Target, a DUF4274 domain-containing protein from Planctomycetia: MQTPVQKHEWVAQYNWDDGLDPIWPIVDDEETEFATALMIYWRLDGPWFEAGATAEVKRLHDTVSERLTSGFYSSRNLQYHPIEDNQLSKTQVYKLRKSGLPSELVQPRYFDPDQQKQ

Starting design, a 64-residue minibinder: VEELIRAFAGLPYEEFRNAKNALRRLKDAGYGEDPVYQLLARAHKEAKPLRRERRRRERERERQ

In silico complex, binder last:
């Protein structure tokens, strides 16, 4: 059994050329940190997910997206910052927020008062 | 285009991902219809199956 930190670091260094099979148990575990599931979402191209992806990739992307927005992952002890990890510009962030993407998928709230003022 | 595909297929994973992030920024800056952008984006996309097949073969060797 991996600790939440070990699971998160494993996903962070995962080479996605190796396929999706090891990712599914993580997405299916409700104890998985929100931050870890959010990282998976963004590594699957997040809001820019392409229609040309295989059915397998689409199923995983849609599953993790639904669970992030439905509250399936309630643990918030770790942090993942999509803007930095994906090198998003201010314009990209603005467009995503204006398009109706939930703010929790782009700028999730963690207990850091300085981060919260943005 | 085949030379670009091979170049992307040969990148370390993090550099391959960084290239995608850069292409996405170019698209958002208005270059999505530019033929050079479209060529690069297509080559990046077409490199993915080559990368996956290489990793599959590497994992198979590790099991033996």
């Amino acid at each position: 059994m991996q600790t939440p930190v070990q699971k998160h670091e494993w996903v962070a260094q995962y080479n996605w050329d190796d396929g999706l099979d090891p990712i599914w148990p993580i997405v299916d575990d409700e104890e998985t940190e929100f931050a870890t599931a959010l990282m998976i979402y963004w590594r699957l191209d997040g809001p820019w997910f392409e229609a040309g992806a295989t059915a397998e990739v689409k199923r995983l992307h849609d599953t993790v997206s639904e669970r992030l927005t439905s509250g399936f992952y309630s643990s918030r002890n770790l942090q993942y910052h999509p803007i930095e990890d994906n090198q998003l510009s201010k314009t990209q962030v603005y467009k995503l927020r204006k398009s109706g993407l939930p703010s929790e998928l782009v700028q999730p709230r963690y207990f850091d008062p300085d981060q919260q003022k943005q | 285009v085949e030379e670009l595909i091979r170049a992307f297929a040969g990148l370390p994973y993090e550099e391959f991902r960084n290239a995608k992030n850069a292409l996405r920024r170019l698209k958002d800056a208005g270059y999505g219809e530019d033929p050079v952008y479209q060529l690069l984006a297509r080559a990046h996309k077409e490199a993915k199956p080559l990368r996956r097949e290489r990793r599959r073969r590497e994992r198979e060797r590790e099991r033996q």

The site combined acidic target residues (D17, D18, D45, E50, D85), tryptophans such as W48, and a polar stretch from N86 to K95. Binder helix 2 spanned most of it, while helix 3 presented arginines to target D17 and D18. Nothing was measured: all structures were predicted, and each outcome was judged from the modelled interface. Every round started from the current lead, the best design so far.

Round 1. Once D28→W was introduced, the predicted interaction weakened. Binder D28 had hydrogen-bonded to target Q92. The variant could not be placed reliably, but an indole may be too bulky for this polar spot.

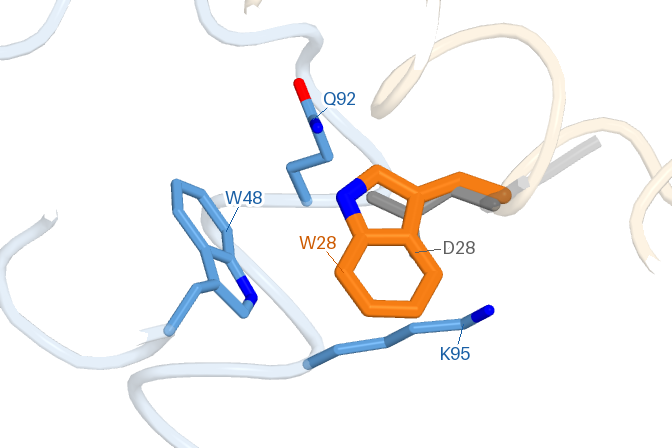
D28→W overlaid on the earlier pose near target W48, Q92 and K95, with the old side chain gray, the new one orange and target residues blue. The close-ups each come from a single predicted structure, whose polar contacts are dashed; a bond that most other predictions lack is treated as absent in the text.

Round 2. Against K45→N + R52→K + R55→K, the current lead remained the better predicted binder. On helix 3, K45 had only grazed the target, R52 and R55 had rested on target D17, and R55 had paired with D18. The new pose was uncertain. Lysine keeps the charge but lacks arginine's broad guanidinium group, which may have mattered.

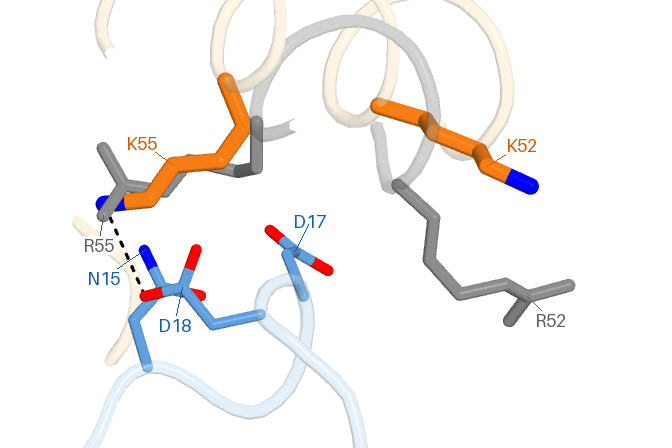
R52→K and R55→K with target N15, D17 and D18.

Round 3. The binder was changed by D28→S, and predicted binding was enhanced. Serine still touched target Q92, and its backbone now hydrogen-bonded to K95. Binder R24 gained a backbone hydrogen bond to target Q92, and binder K45 a salt bridge to E50. A smaller side chain probably let helix 2 settle closer. This became the current lead.

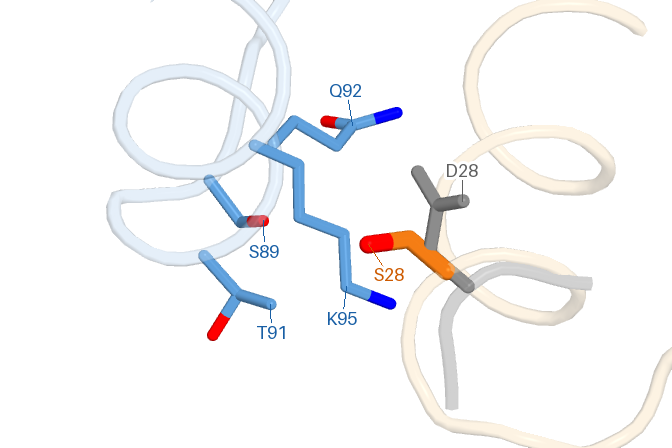
D28→S with target S89, T91, Q92 and K95.

Round 4. The R51→S variant was a far weaker predicted binder than the current lead. Binder R51 had lain against target D17 in a salt bridge. Serine has neither the reach nor the charge for that, which may be why no dependable pose emerged.

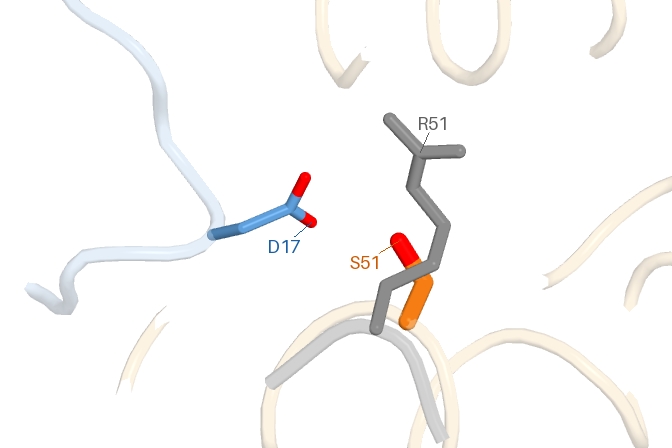
R51→S overlaid on the earlier pose beside target D17.

Round 5. Incorporating R25→L + R51→F + R59→H sharply reduced predicted affinity. Binder R25 had hydrogen-bonded to target Q87, R51 had paired with D17, and R59 had brushed D18. The binding mode became unclear. Leucine and phenylalanine cannot make those polar bonds, and round 4 suggested that losing R51 could suffice.

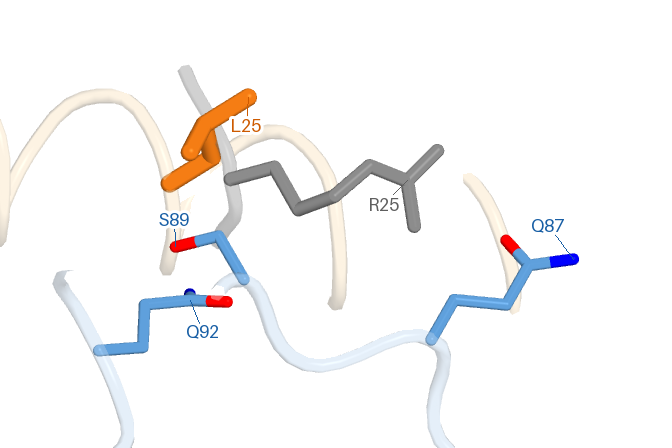
R25→L with target Q87, S89 and Q92.

Round 6. N21→T was likely a large setback. The side chain's contact moved from target N86 to Q87, while binder R17 lost its hydrogen bond to the D85 backbone and binder R24 its bond to Q92. Threonine apparently seated the middle of helix 2 less well.

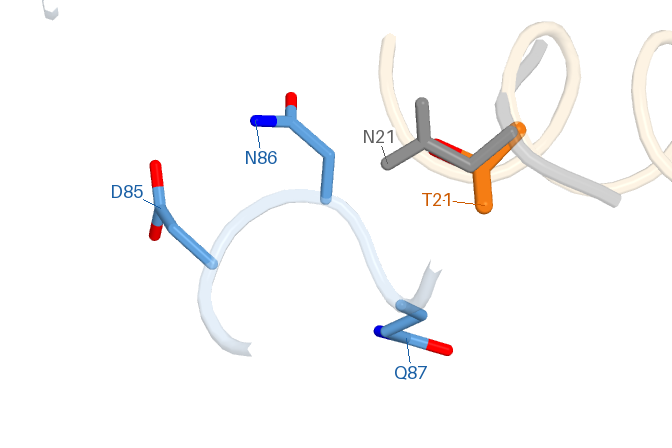
N21→T with target D85, N86 and Q87.

Round 7. With Y13→F in place, the modelled interaction weakened greatly. Binder Y13 had leaned on target N15 and W16, and the variant had no trustworthy placement. Only a hydroxyl was removed, and it had shown no hydrogen bond, so the contacts did not explain the loss.

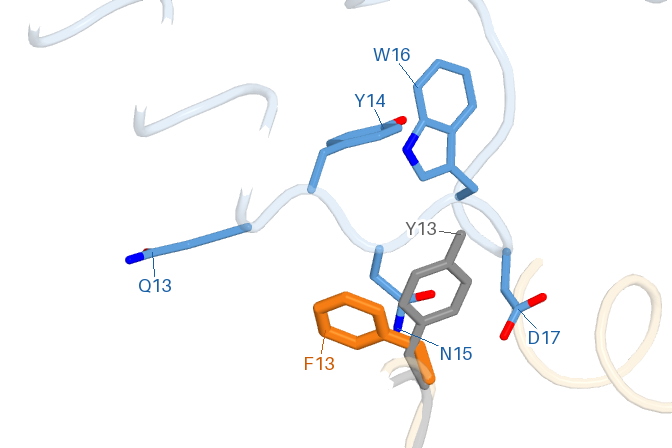
Y13→F with target residues Q13 through D17.

Round 8. N21→F + S28→D left the current lead ahead in predicted binding. Binder F21 touched both target N86 and Q87, and D28 hydrogen-bonded to Q92, but the bonds gained in round 3 disappeared. Restoring aspartate could account for this, leaving phenylalanine's own effect unknown.

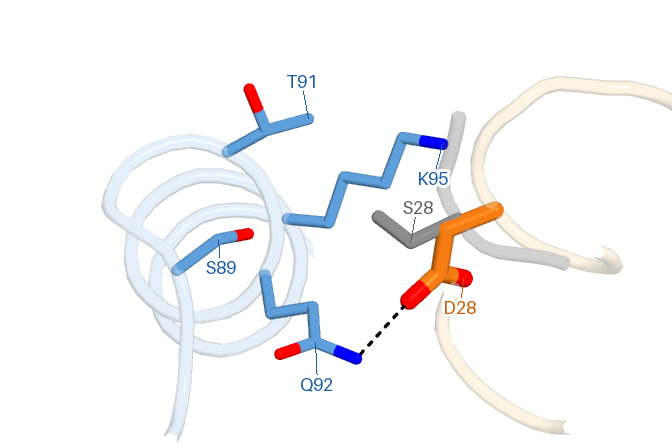
S28→D with target S89, T91, Q92 and K95.

Round 9. The binder received Y13→K + R25→Q + S28→Q, and predicted binding was impaired. Binder K13 reached target Q13, Y14 and N15, and Q25 kept a hydrogen bond to the Q87 backbone. Binder Q28 bonded to target Q92 but lost K95, and the other gains of round 3 vanished, as did binder N21's contact with N86. A larger residue at 28 may again have held the helix away.

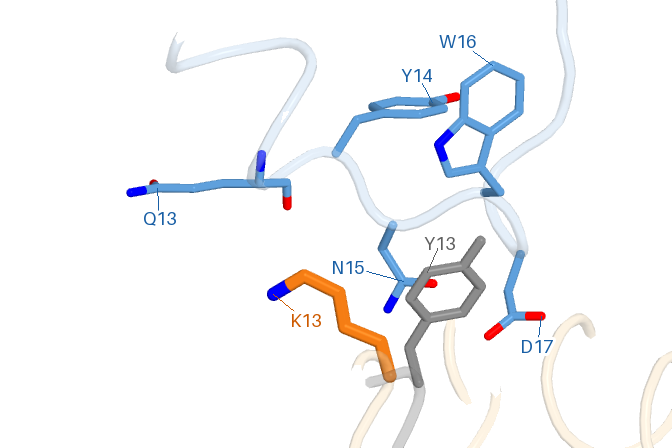
Y13→K with target residues Q13 through D17.

Round 10. Set against the current lead, N21→K + R25→N + R52→P was a weaker predicted binder. Binder K21 added a hydrogen bond to the target D85 backbone, N25 switched from Q87 to Q92, and P52 nearly lost contact with D17. Proline may also have strained helix 3, though no mutation was isolated.

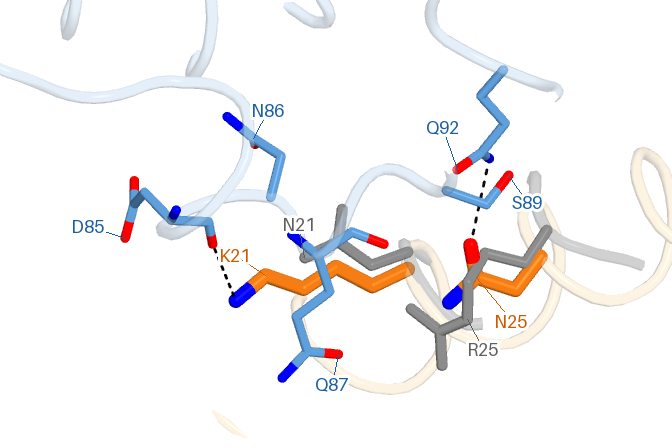
N21→K and R25→N with target D85, N86, Q87, S89 and Q92.

Round 11. Incorporating R17→K + R24→N + R25→L cut predicted affinity steeply. These helix 2 arginines had engaged target D85, D45 and W48, and Q87, respectively. The variant lacked a reliable pose, plausibly because several polar anchors changed at once.

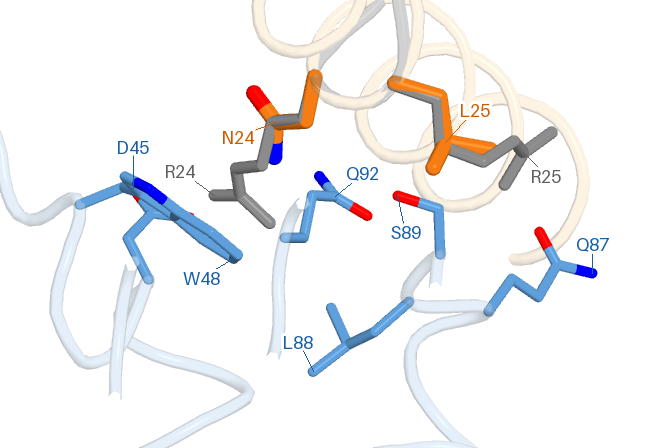
R24→N and R25→L overlaid on the earlier pose near target D45, W48, Q87, L88, S89 and Q92.

Round 12. R17→K alone was likely a major setback, again with no dependable placement. Binder R17 had lain against target R43 despite their like charges, while bonding to both the side chain and backbone of D85. Charge alone was apparently insufficient: a flat guanidinium can stack on another arginine and donate hydrogen bonds in several directions.

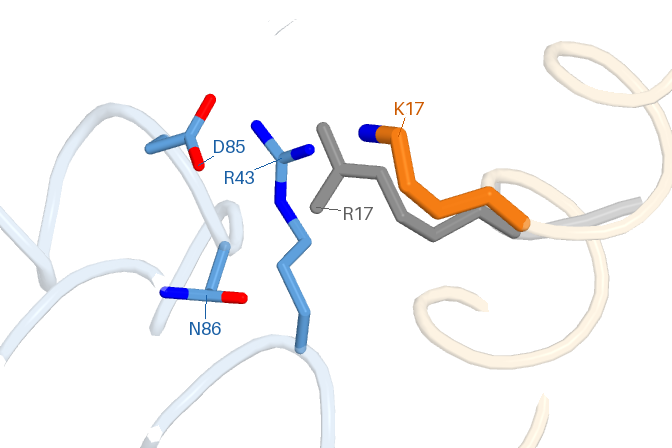
R17→K with target R43, D85 and N86.

Round 13. Once Y13→K was introduced by itself, the predicted interaction strengthened. Lysine traded contact with target W16 for Q13 and Y14 and kept N15, although binder K45 lost its salt bridge to E50. A flexible chain with a polar tip may suit this edge better than either aromatic ring. The variant became the current lead, and implicated the other two mutations in round 9's loss.

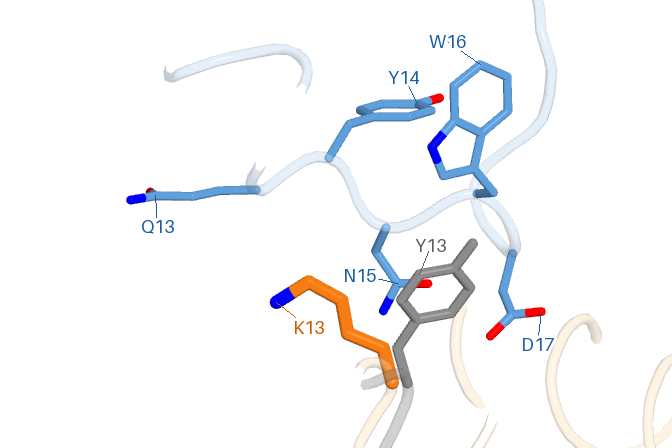
Y13→K with target Q13, Y14, N15, W16 and D17.

Round 14. With K20→M + R51→Q, the current lead stayed by far the better predicted binder. Binder K20 had paired with target E50, and R51 with D17. Neutral replacements can form neither salt bridge, a plausible reason the model could not settle on a pose.

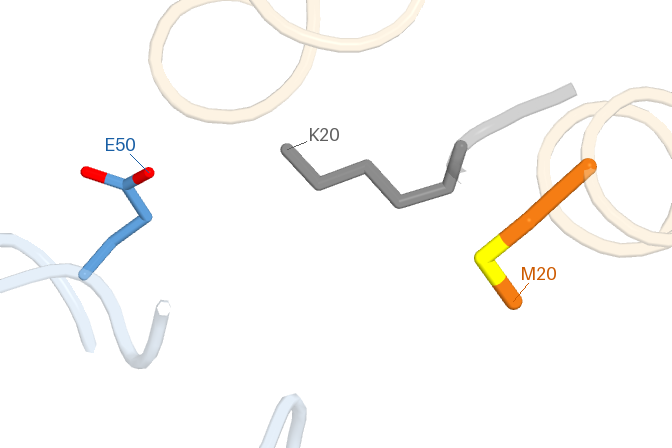
K20→M beside target E50.

Round 15. The binder was changed by K20→R + R55→G, and predicted binding was severely impaired, with the pose unresolved. Arginine retained the charge that had faced target E50, but glycine removed the side chain that had touched N15 and D17 and paired with D18. Glycine also destabilizes helices, making it the likelier, though unproven, cause.

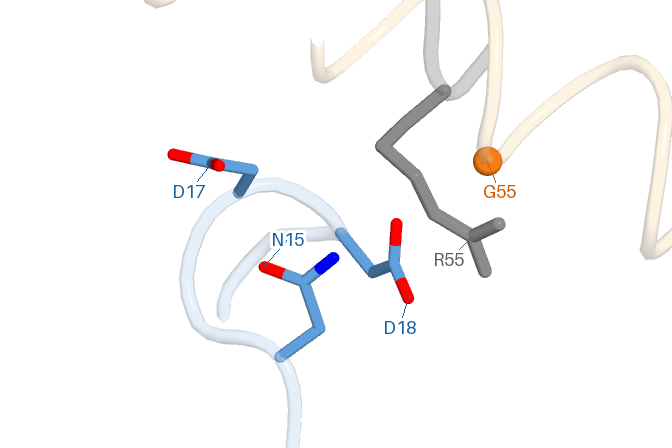
R55→G with target N15, D17 and D18.

Round 16. The N21→I + R24→W variant was a stronger predicted binder and became the current lead. Binder I21 covered target Q87 as well as N86. Binder W24 gave up arginine's salt bridge to target D45 but nestled against W42, D45, W48 and N86, while binder K20 picked up a salt bridge to D45. Burying more surface beside the target's tryptophans probably helped, though credit belonged to the pair.

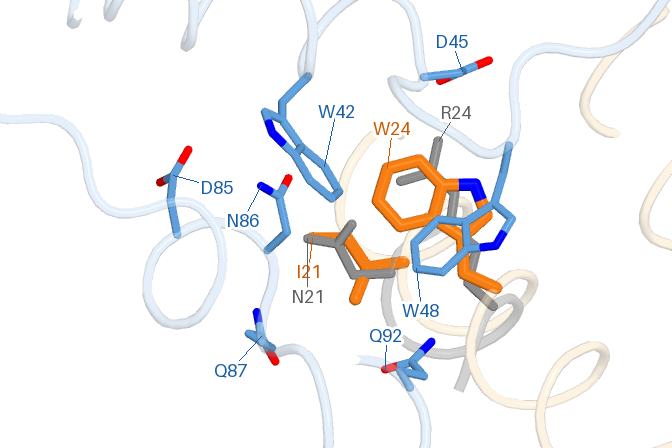
N21→I and R24→W with target W42, D45, W48, D85, N86, Q87 and Q92.

Round 17. Incorporating R17→M greatly reduced predicted affinity and left the placement in doubt. In the current lead, binder R17 had hydrogen-bonded to target N86 and the W42 backbone and paired with D45. Methionine offers length without those bonds, pointing again to the guanidinium.

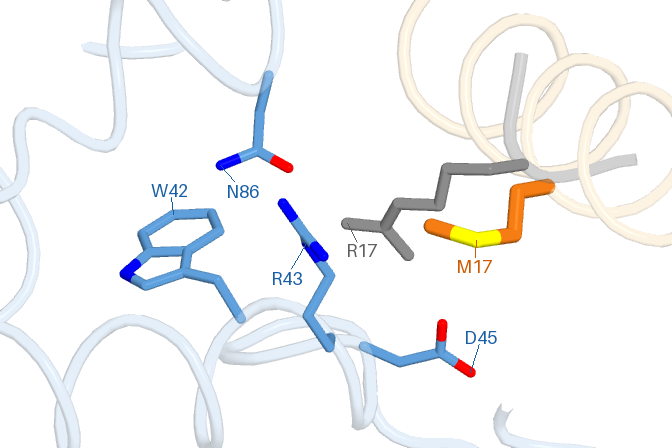
R17→M with target W42, R43, D45 and N86.

Round 18. V1→L + L11→I + K45→R was likely an improvement, and was carried forward. Binder loop positions 1 and 11 made no lasting target contact before or after. Binder K45 had just skimmed target G52, whereas R45 formed a salt bridge with E50, and binder R17 regained its bonds to D85. The longer arginine was the most direct explanation, although it was not tested alone.

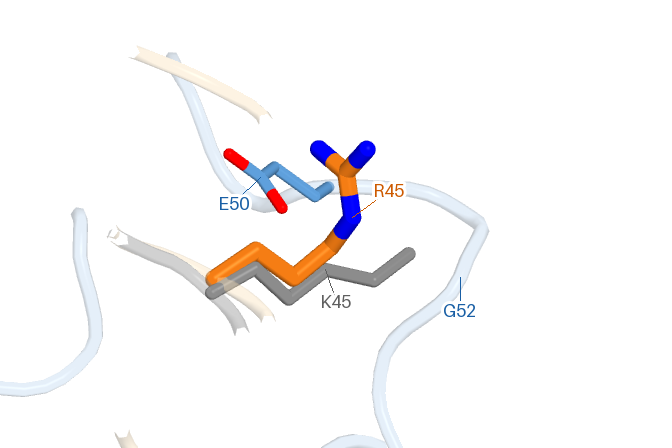
K45→R with target E50 and G52.

Round 19. Once R17→Y + K20→Q + R25→Y was introduced, the predicted interaction weakened drastically and no credible pose remained. Binder R17 had bonded to target D85 and N86, K20 to D45 and E50, and R25 to the Q87 backbone. Stripping positive charge from this acidic site, including the sensitive R17, was the probable cause.

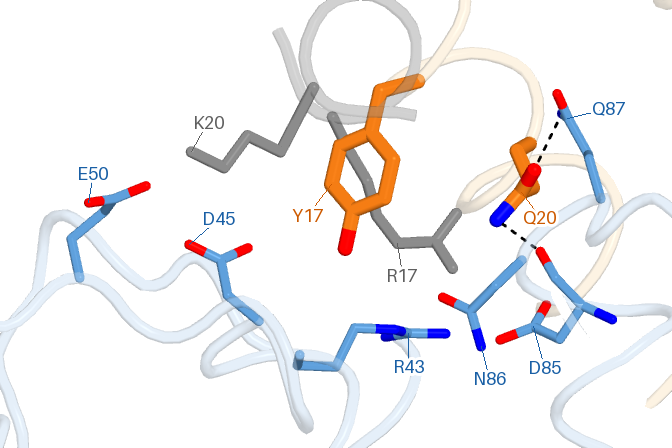
R17→Y and K20→Q with target R43, D45, E50, D85, N86 and Q87.

The best design came from round 18 and carried V1→L + L11→I + Y13→K + N21→I + R24→W + D28→S + K45→R. It had a confidently modelled interface and far better predicted binding than the start.

Its sequence: LEELIRAFAGIPKEEFRNAKIALWRLKSAGYGEDPVYQLLARAHREAKPLRRERRRRERERERQ

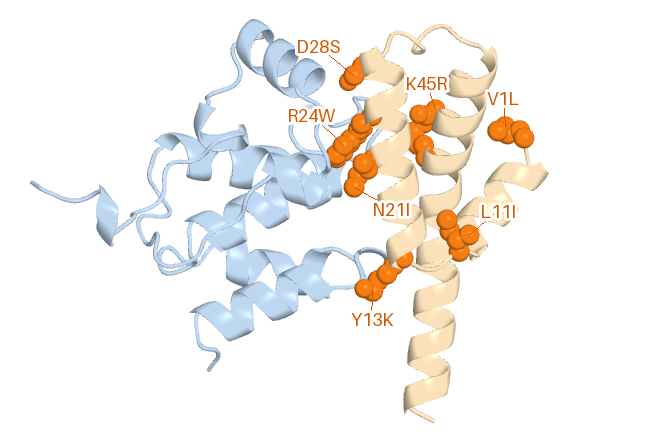
The final complex, with the target pale blue, the binder pale orange and side chains that differ from the start as orange spheres.

The predictions favored a positively charged binder face around a small hydrophobic center. Binder R17, against target R43, D85 and N86, and binder R51, against target D17, had the clearest support, since single substitutions at either were very costly. Binder K20 and R45 served target E50, binder K20 and K48 served target D45, and binder R55 and R59 served D18. Binder R25 held the Q87 backbone, though its changes were never tested singly.

At the center, the predictions favored binder I21 and W24 together, over target N86, Q87 and the tryptophans W42 and W48. At the edges, they favored a flexible lysine at binder 13 and a small serine at 28. They argued against larger residues at 28, phenylalanine at 13, threonine at 21, neutralizing the salt-bridge partners, and assuming that lysine can stand in for arginine.